# Mutating a minibinder against Alicyclobacillus phosphoenolpyruvate–glycerone phosphotransferase

Target sequence: MANISLLIVSHSRDLGAGLVTLLGQLAGPEVDLRHAAGLGDNIGTDATFIMKQLTHCPRDNEILIFFDLGSALMNTQMALELIDEDVQSRTHIVDAPLVEGAIAAAVSARAGMPVEQIMQHAREAKWMEKITREA

Starting binder: SRAERKAAVRRLAERRFAGDPEKLNRLLTAMARLKYNAQREPGGVSPEEIARRAVALARRLDPDEREVLLLFLYARYGPEIAEEVRRRAQ

Structure prediction before any mutation:
């Protein structure tokens, strides 16, 4: 059984919290959903907050991180540089569109897929068409 | 070990800046920018250029901030770069 945490890193607390709420409707009850979004009450990201959220994920979980902008990646990478090795080794930064990738991950995790397949489905969101022609 | 040195950076930073989370965030962001910009350059960045950029950052820091930066440089880039930056940043 795959034990999965999804961590949303965003410059906006409201965006991060809203996405976690949306993911909660899609993920199974066993999927751990968290955000490390915002810089206190301001727009930004906080490597210390990211580290804190990572350490609160269940110890047996693989952790998948989704992020909104390049500077969120920068602070996420710093957090991973400094976090304990046992957390770092279970953490994966997923190169996917924030919303679509996190949704694909939540759905795949609900289906009980292995973590590598969950990440692959999330990455594939980059080139999925949102608008489909009707026949 | 390398893992122990990285954990030491985090613990030192948290200990020194527990009362000033904004200062800690600015320091970690500056360190992150140093690392991130170096890794994005085509062809890589030489140890000498890493040291030059780190000296520039270190000169803008107070003694507590600089201690954290130096430990990070030691952990990530080794003692030679960390010692060079310590020496040149006064």
């Amino acid at each position: 059984m795959a034990n999965i945490s999804l961590l949303i890193v965003s410059h906006s607390r409201d965006l991060g919290a809203g996405l976690v709420t949306l993911l909660g409707q899609l993920a199974g009850p066993e999927v751990d959903l968290r955000h490390a979004a915002g810089l206190g009450d301001n727009i930004g990201t906080d490597a210390t907050f990211i580290m804190k959220q990572l350490t609160h994920c269940p110890r047996d979980n693989e952790i998948l991180i989704f992020f909104d902008l390049g500077s969120a990646l920068m602070n996420t990478q710093m957090a991973l540089e400094l976090i304990d090795e046992d957390v770092q080794s279970r953490t994966h930064i997923v190169d996917a569109p924030l919303v679509e990738g996190a949704i694909a991950a939540a759905v795949s995790a609900r289906a009980g897929m292995p973590v590598e397949q969950i990440m692959q489905h999330a990455r594939e969101a980059k080139w999925m068409e949102k608008i489909t022609r009707e026949a | 070990s390398r893992a122990e040195r990285k954990a030491a950076v985090r613990r030192l930073a948290e200990r020194r800046f527990a009362g000033d989370p904004e200062k800690l965030n600015r320091l970690l962001t500056a360190m992150a920018r140093l690392k991130y910009n170096a890794q994005r350059e085509p062809g890589g960045v030489s140890p000498e250029e890493i040291a030059r950029r780190a000296v520039a950052l270190a000169r803008r820091l107070d003694p507590d901030e600089r201690e954290v930066l130096l430990l990070f440089l030691y952990a990530r880039y080794g003692p030679e770069i960390a010692e060079e930056v310590r020496r040149r940043a006064q």

All structures and binding effects described here are computed predictions, and none was measured.

## Binder helices 1 and 2

Design 1 changed the binder's Asn37 to Asp, and predicted binding was improved. Neither side chain at this helix 2 position kept a steady contact with the target, so the contacts did not explain the gain. This design became the template, the best sequence so far and the basis for further mutations.

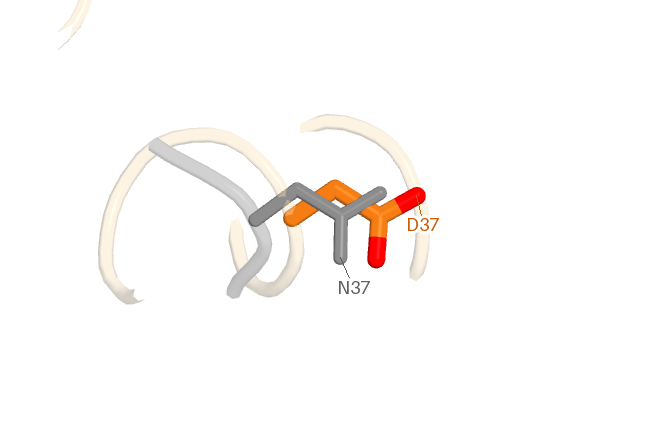
Binder Asn37 to Asp, with the old side chain gray and the new one orange; target residues, blue in the close-ups, are too distant to appear here. These views use one predicted model apiece and draw its polar contacts as dashes; the description keeps to bonds found in a majority of the models.

Design 2 combined Ala3 to Val, Ala7 to Val, Arg10 to Thr and Leu28 to Ile. The modelled interaction got much weaker, and no reliable bound arrangement emerged. In the template, Arg10 on helix 1 had lain against the target's Met51 and Leu82 and formed a salt bridge with its Asp84, while Leu28 on helix 2 had rested on target Ala47. Threonine has neither arginine's reach nor its charge. All four new residues also branch at the beta carbon, which may have strained the helices.

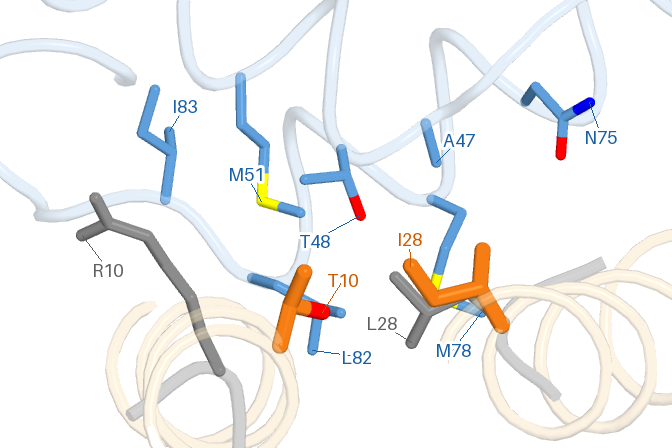
Binder Arg10 to Thr and Leu28 to Ile, overlaid on the earlier pose beside target Ala47, Met51 and Leu82.

## Around the target's Glu81 and Glu85

In design 3, Arg76 to Lys alone was predicted to be very harmful. Arg76, on binder helix 4, had formed a salt bridge with target Glu81, but the mutant could not be placed with confidence. Lysine keeps the positive charge, though it is shorter and has fewer hydrogen-bond donors, which may have mattered in this sequence.

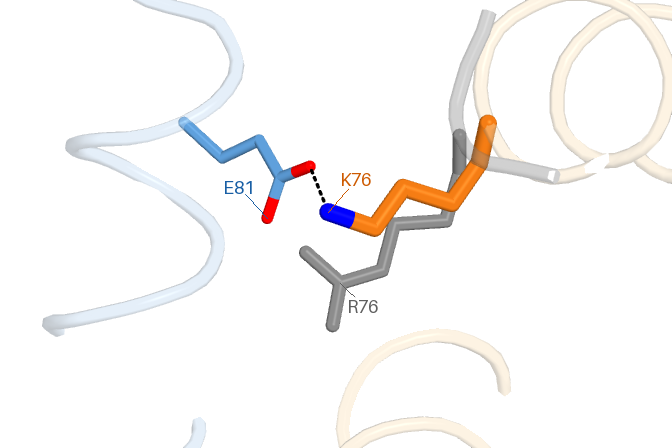
Binder Arg76 to Lys beside target Glu81.

Design 4 made Arg76 to Lys together with Thr29 to Ser, Ile50 to Leu and Tyr74 to Arg. The set was predicted to strengthen binding and became the template. Lys76 kept the salt bridge to target Glu81 and also packed against it, while the binder's Lys35 lost its own bridge to that residue. Ser29 only grazed target Asn75, and binder positions 50 and 74 made no lasting contact. Lysine could therefore serve at 76, apparently depending on the accompanying mutations, although which one mattered was unresolved.

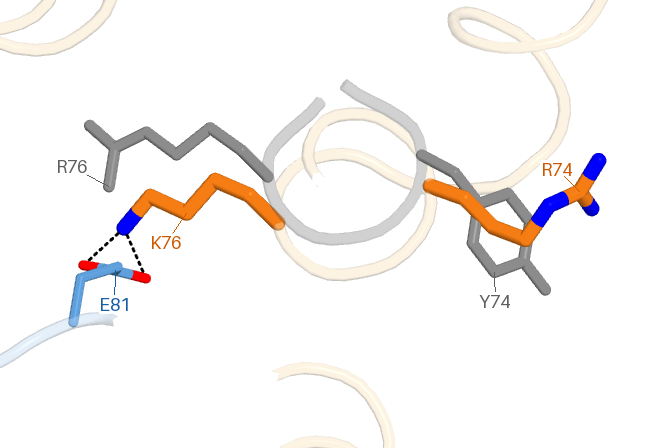
Binder Arg76 to Lys and Tyr74 to Arg, with target Glu81.

Design 5 carried Ala3 to Glu, Glu22 to Asp and Arg60 to Lys, and predicted binding was sharply reduced. Like the alanine, Glu3 packed on target Glu85. It added a hydrogen bond to that residue's backbone but brought negative charge near both Asp84 and Glu85. Binder positions 22 and 60 stayed off the interface. Elsewhere, binder Asn25 gained a hydrogen bond to the backbone of target Ala47, while Lys6 lost its salt bridge to target Glu81 and Arg10 its packing on target Leu82. No single cause could be separated out.

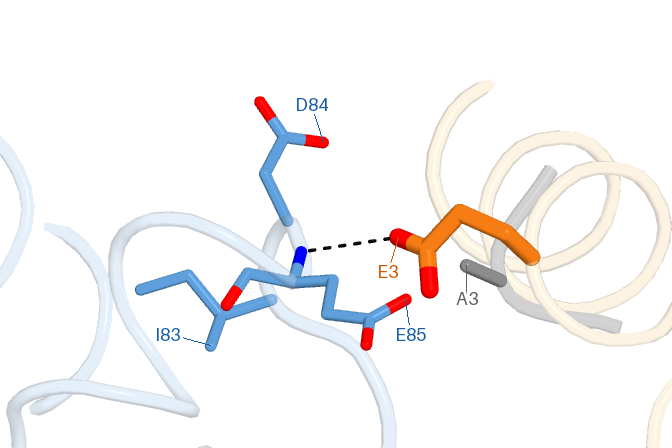
Binder Ala3 to Glu near target Ile83, Asp84 and Glu85.

Arg10 to Leu, Phe72 to Asp and Lys76 to His, combined in design 6, were predicted to weaken binding greatly. No dependable complex was obtained. The mutations removed the binder's positively charged partners for target Asp84 and Glu81, since leucine is uncharged and histidine mostly so. They also put a carboxylate where Phe72 had covered the target's hydrophobic Met78. Any of these could have been costly.

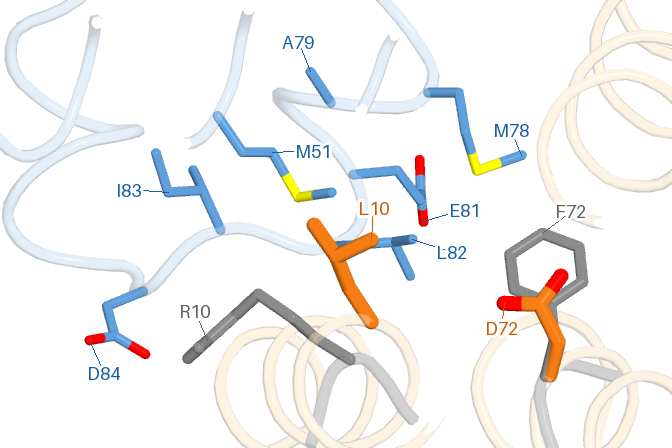
Binder Arg10 to Leu and Phe72 to Asp, superimposed on the earlier pose near target Met78, Leu82 and Asp84.

With Ser29 to Asn, Met31 to Ile and Lys76 to Arg, design 7 had a far weaker modelled interaction. Its placement on the target was uncertain. Binder Ser29 and Met31 had only brushed target Asn75 and Met78, respectively, and arginine at 76 had bridged to target Glu81 in earlier templates. The old contacts offered little explanation for so large a loss.

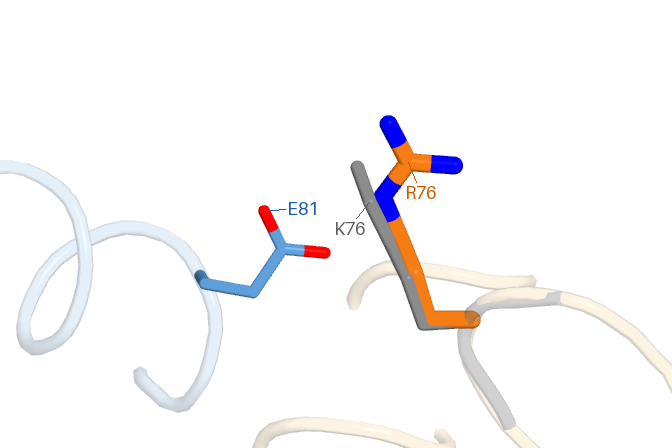
Binder Lys76 to Arg, laid onto the earlier pose next to target Glu81.

Design 8 joined Ala3 to Glu with Leu12 to Ala and Lys35 to Ile. Predicted binding was greatly improved, and this became the template. Glu3 made the same contacts as in design 5, so its closeness to the target's acidic residues was tolerable. Binder position 12 had no steady contact, and Ile35 only skimmed target Met78 and Glu81, where the lysine had packed on Glu81. Binder Lys6 left Glu81 and hydrogen-bonded to the backbone of target Ile83, while Asn25 settled against target Leu39. Since designs 5 and 8 shared Glu3, their other mutations presumably accounted for the opposite outcomes.

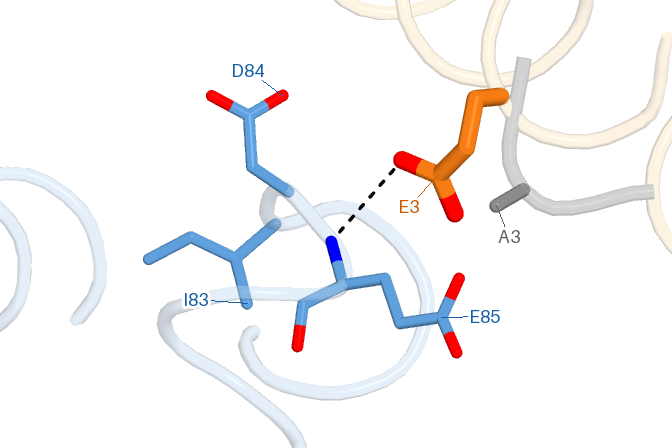
Binder Ala3 to Glu alongside the target's Ile83, Asp84 and Glu85.

## The target's Leu82 and the adjoining loop

Design 9 introduced Arg2 to Ser, Arg10 to His, Leu24 to Tyr and Arg33 to Gly, which together were predicted to be very harmful. His10 retained the hydrogen bond to the backbone of target Leu82 and packed on that residue, but the salt bridge to Asp84 was gone. Gly33, with no side chain, scarcely reached target Met74 and may also have loosened helix 2. Tyr24 lay on target Thr48 as the leucine had, and Ser2 gave up a marginal contact with target Glu81.

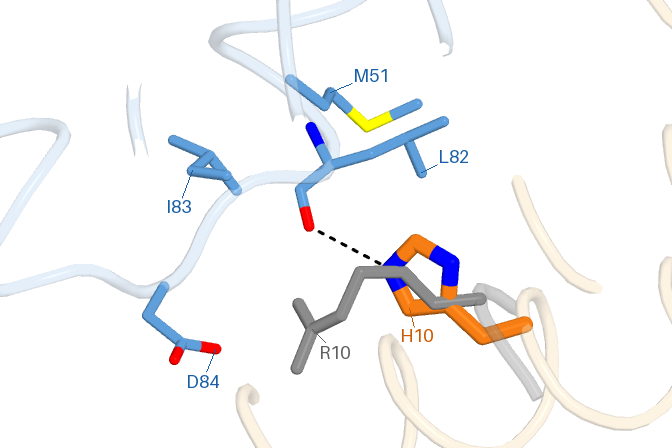
Binder Arg10 to His among target Met51, Leu82, Ile83 and Asp84.

Predicted binding also fell steeply in design 10, which comprised Arg10 to Met, Ile35 to Phe and Gln39 to Tyr. Met10 packed on the target's Met51 and Leu82 but made neither the backbone hydrogen bond nor the salt bridge to Asp84. The two new aromatic side chains found no stable contact. Hydrophobic packing at binder position 10 seemed a poor exchange for arginine's polar bonds, though the mutation was not tested alone.

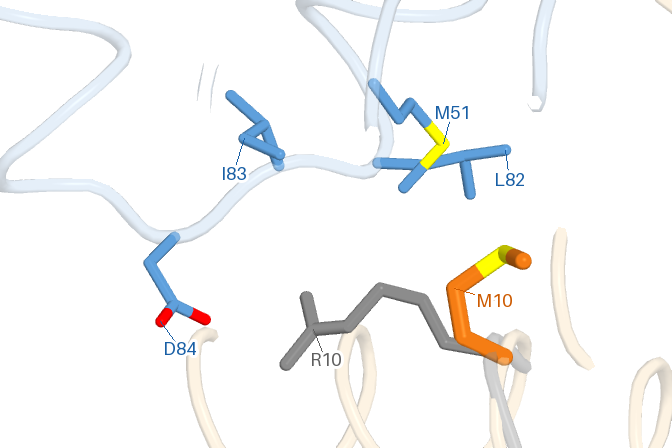
Binder Arg10 to Met facing target Met51, Leu82 and Asp84.

Design 11 made Glu3 to Gln, Lys6 to Arg, Tyr36 to Phe and Phe72 to Trp, and the modelled interaction weakened greatly. Gln3 lost the backbone hydrogen bond and packing at target Glu85. Arg6 bonded to the target's Glu81 backbone and Gln88, abandoning Leu82 and Ile83. Phe36 added target Leu73 to its Met74 contact, but Trp72 packed only on target Met78, where phenylalanine had also reached Glu81 and Leu82. Even these chemically similar replacements appeared to disturb the fit.

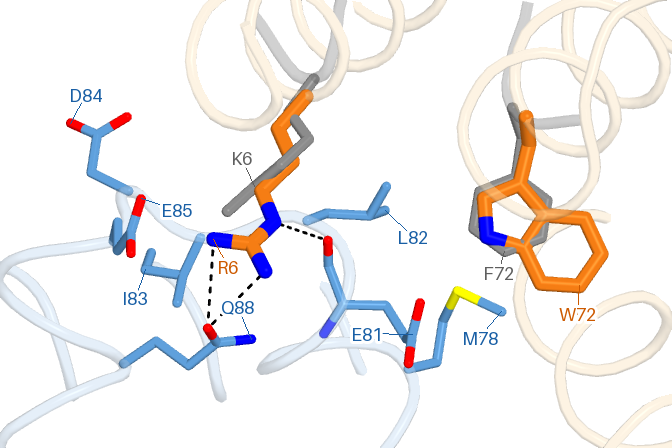
Binder Lys6 to Arg and Phe72 to Trp, with target Met78, Glu81, Leu82 and Gln88.

In design 12, Lys6 to Asn, Arg10 to Asn and Arg33 to Phe were predicted to weaken binding severely. Both asparagines hydrogen-bonded to the target backbone, Asn6 at Glu81 and Asn10 at Leu82. However, the salt bridge to target Asp84 disappeared, as did binder Glu3's hydrogen bond to target Glu85. Phe33 preserved the packing on target Met74. Removing so much positive charge probably suited this acidic surface poorly.

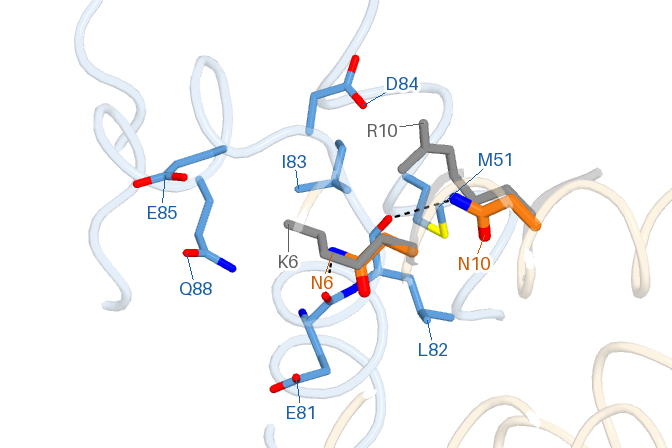
Binder Lys6 to Asn and Arg10 to Asn near target Glu81, Leu82 and Asp84.

## The helix 2 face and its neighbours

Design 13 changed only Leu28 to Ile, and predicted binding was reduced. Leucine had packed on target Ala47, whereas isoleucine made just glancing contacts with Ala47, Thr48, Met78 and Leu82. Binder Asn25 came off target Leu39, and Ser29 lost a hydrogen bond to target Asn75, although Lys6 and Tyr36 gained contacts. The two isomers are similarly hydrophobic, so shape was the likely difference.

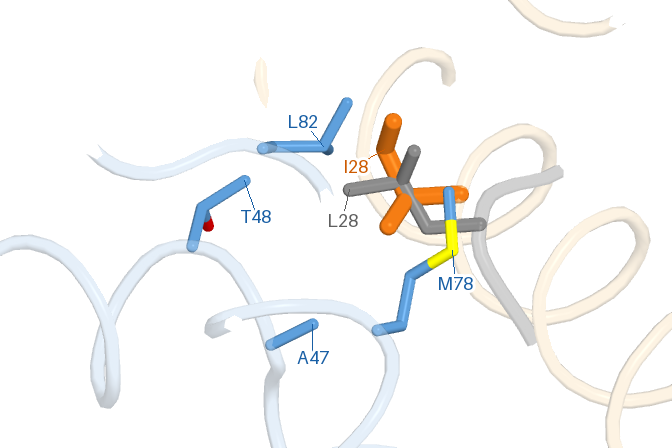
Binder Leu28 to Ile amid target Ala47, Thr48, Met78 and Leu82.

Design 14 brought together Arg2 to Gly, Val9 to Ile, Tyr36 to Arg and Lys76 to Glu. These were predicted to be highly harmful and left no trustworthy pose. In the template, Val9 had packed on target Leu82 and Tyr36 on target Met74. Glu76 would have faced target Glu81 with a like charge in place of a salt bridge, a plausible but unisolated cause.

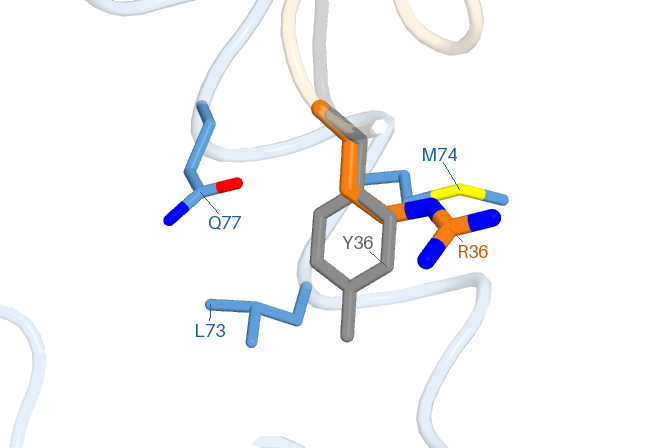
Binder Tyr36 to Arg, overlaid on the earlier pose by target Leu73, Met74 and Gln77.

The modelled interaction was much weaker for design 15, with Val9 to Arg, Arg10 to Gln and Asn25 to Gln. Its binding mode could not be established. Arg9 put a long, charged side chain where valine had met target Leu82, and neutral Gln10 could not form a salt bridge with target Asp84. Moving the positive charge one position along did not appear to compensate.

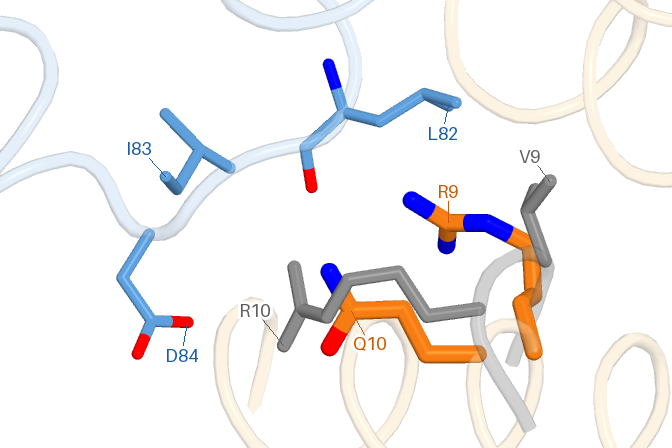
Binder Arg10 to Gln and Val9 to Arg, set on the earlier pose with target Leu82, Ile83 and Asp84.

Arg33 to Asp, the sole mutation in design 16, was predicted to weaken binding. Arginine had packed on target Met74, probably through its long aliphatic stem, and the short aspartate hardly touched it. Binder Tyr36 gained packing on target Gln77 and Met78 and a hydrogen bond to Glu81, without making up the loss. Adding negative charge near an acidic target may also have contributed.

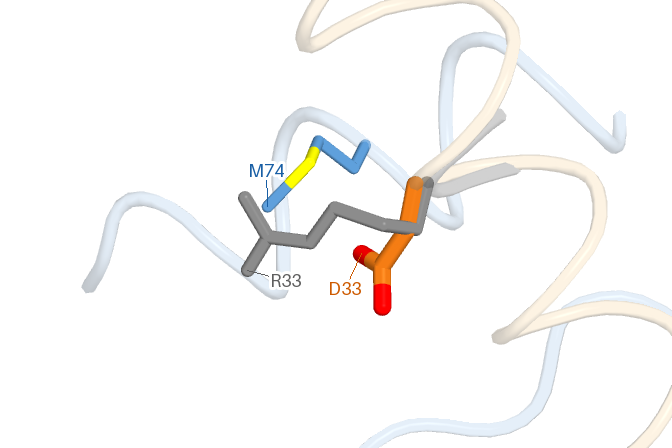
Binder Arg33 to Asp beside target Met74.

Design 17 combined Glu3 to Tyr, Met31 to Ile and Lys76 to Arg, and predicted binding was greatly reduced. Ile31 still packed on target Met78, and Arg76 still bridged to target Glu81. Tyr3 lay on target Glu85 without the backbone hydrogen bond. Binder Lys6 lost its bond to target Ile83, and Leu28 shifted from target Ala47 to Met78. Design 7 had shared the mutations at 31 and 76, which cast suspicion on that pair without singling out either.

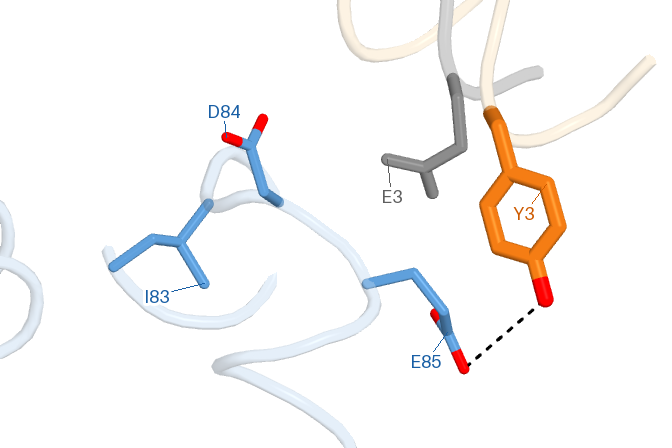
Binder Glu3 to Tyr next to target Ile83, Asp84 and Glu85.

## The interface as a whole

Design 8 was the best overall, with a confidently modelled interface and much stronger predicted binding than the starting binder. It carried Ala3 to Glu, Leu12 to Ala, Thr29 to Ser, Lys35 to Ile, Asn37 to Asp, Ile50 to Leu, Tyr74 to Arg and Arg76 to Lys.

Final binder: SREERKAAVRRAAERRFAGDPEKLNRLLSAMARLIYDAQREPGGVSPEELARRAVALARRLDPDEREVLLLFLRAKYGPEIAEEVRRRAQ

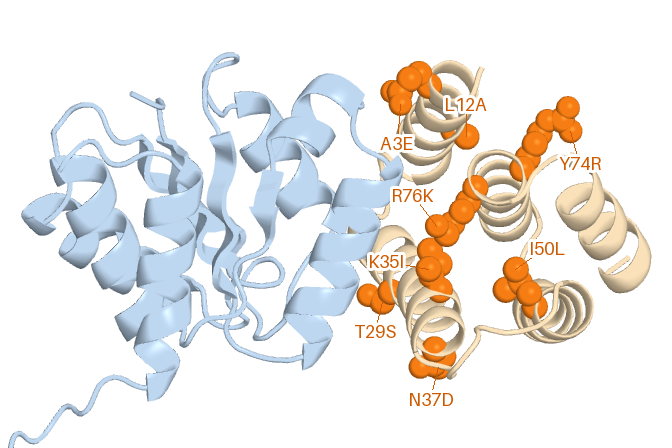
The final complex, with the target pale blue, the binder pale orange and side chains that differ from the start as orange spheres.

The predictions favored long, positively charged binder side chains facing the target's acidic residues. Arg10 paired with target Asp84 and bonded to the Leu82 backbone, and every design that replaced it fared much worse, though always with other mutations present. Position 76 supplied the partner for target Glu81, with the choice of lysine or arginine apparently depending on the surrounding sequence. Binder Lys6 and Glu3 added hydrogen bonds to the target backbone at Ile83 and Glu85.

The hydrophobic surface appeared to want well-fitted packing from binder Val9, Met31, Ala32 and Phe72 around target Met78 and Leu82, and from Tyr36 on target Met74. Single mutations supported leucine over isoleucine at binder position 28, against target Ala47, and arginine over aspartate at 33, against target Met74. The predictions argued against removing the salt bridges, placing acids at binder positions 33, 72 or 76, or assuming that a similar side chain would fit equally well.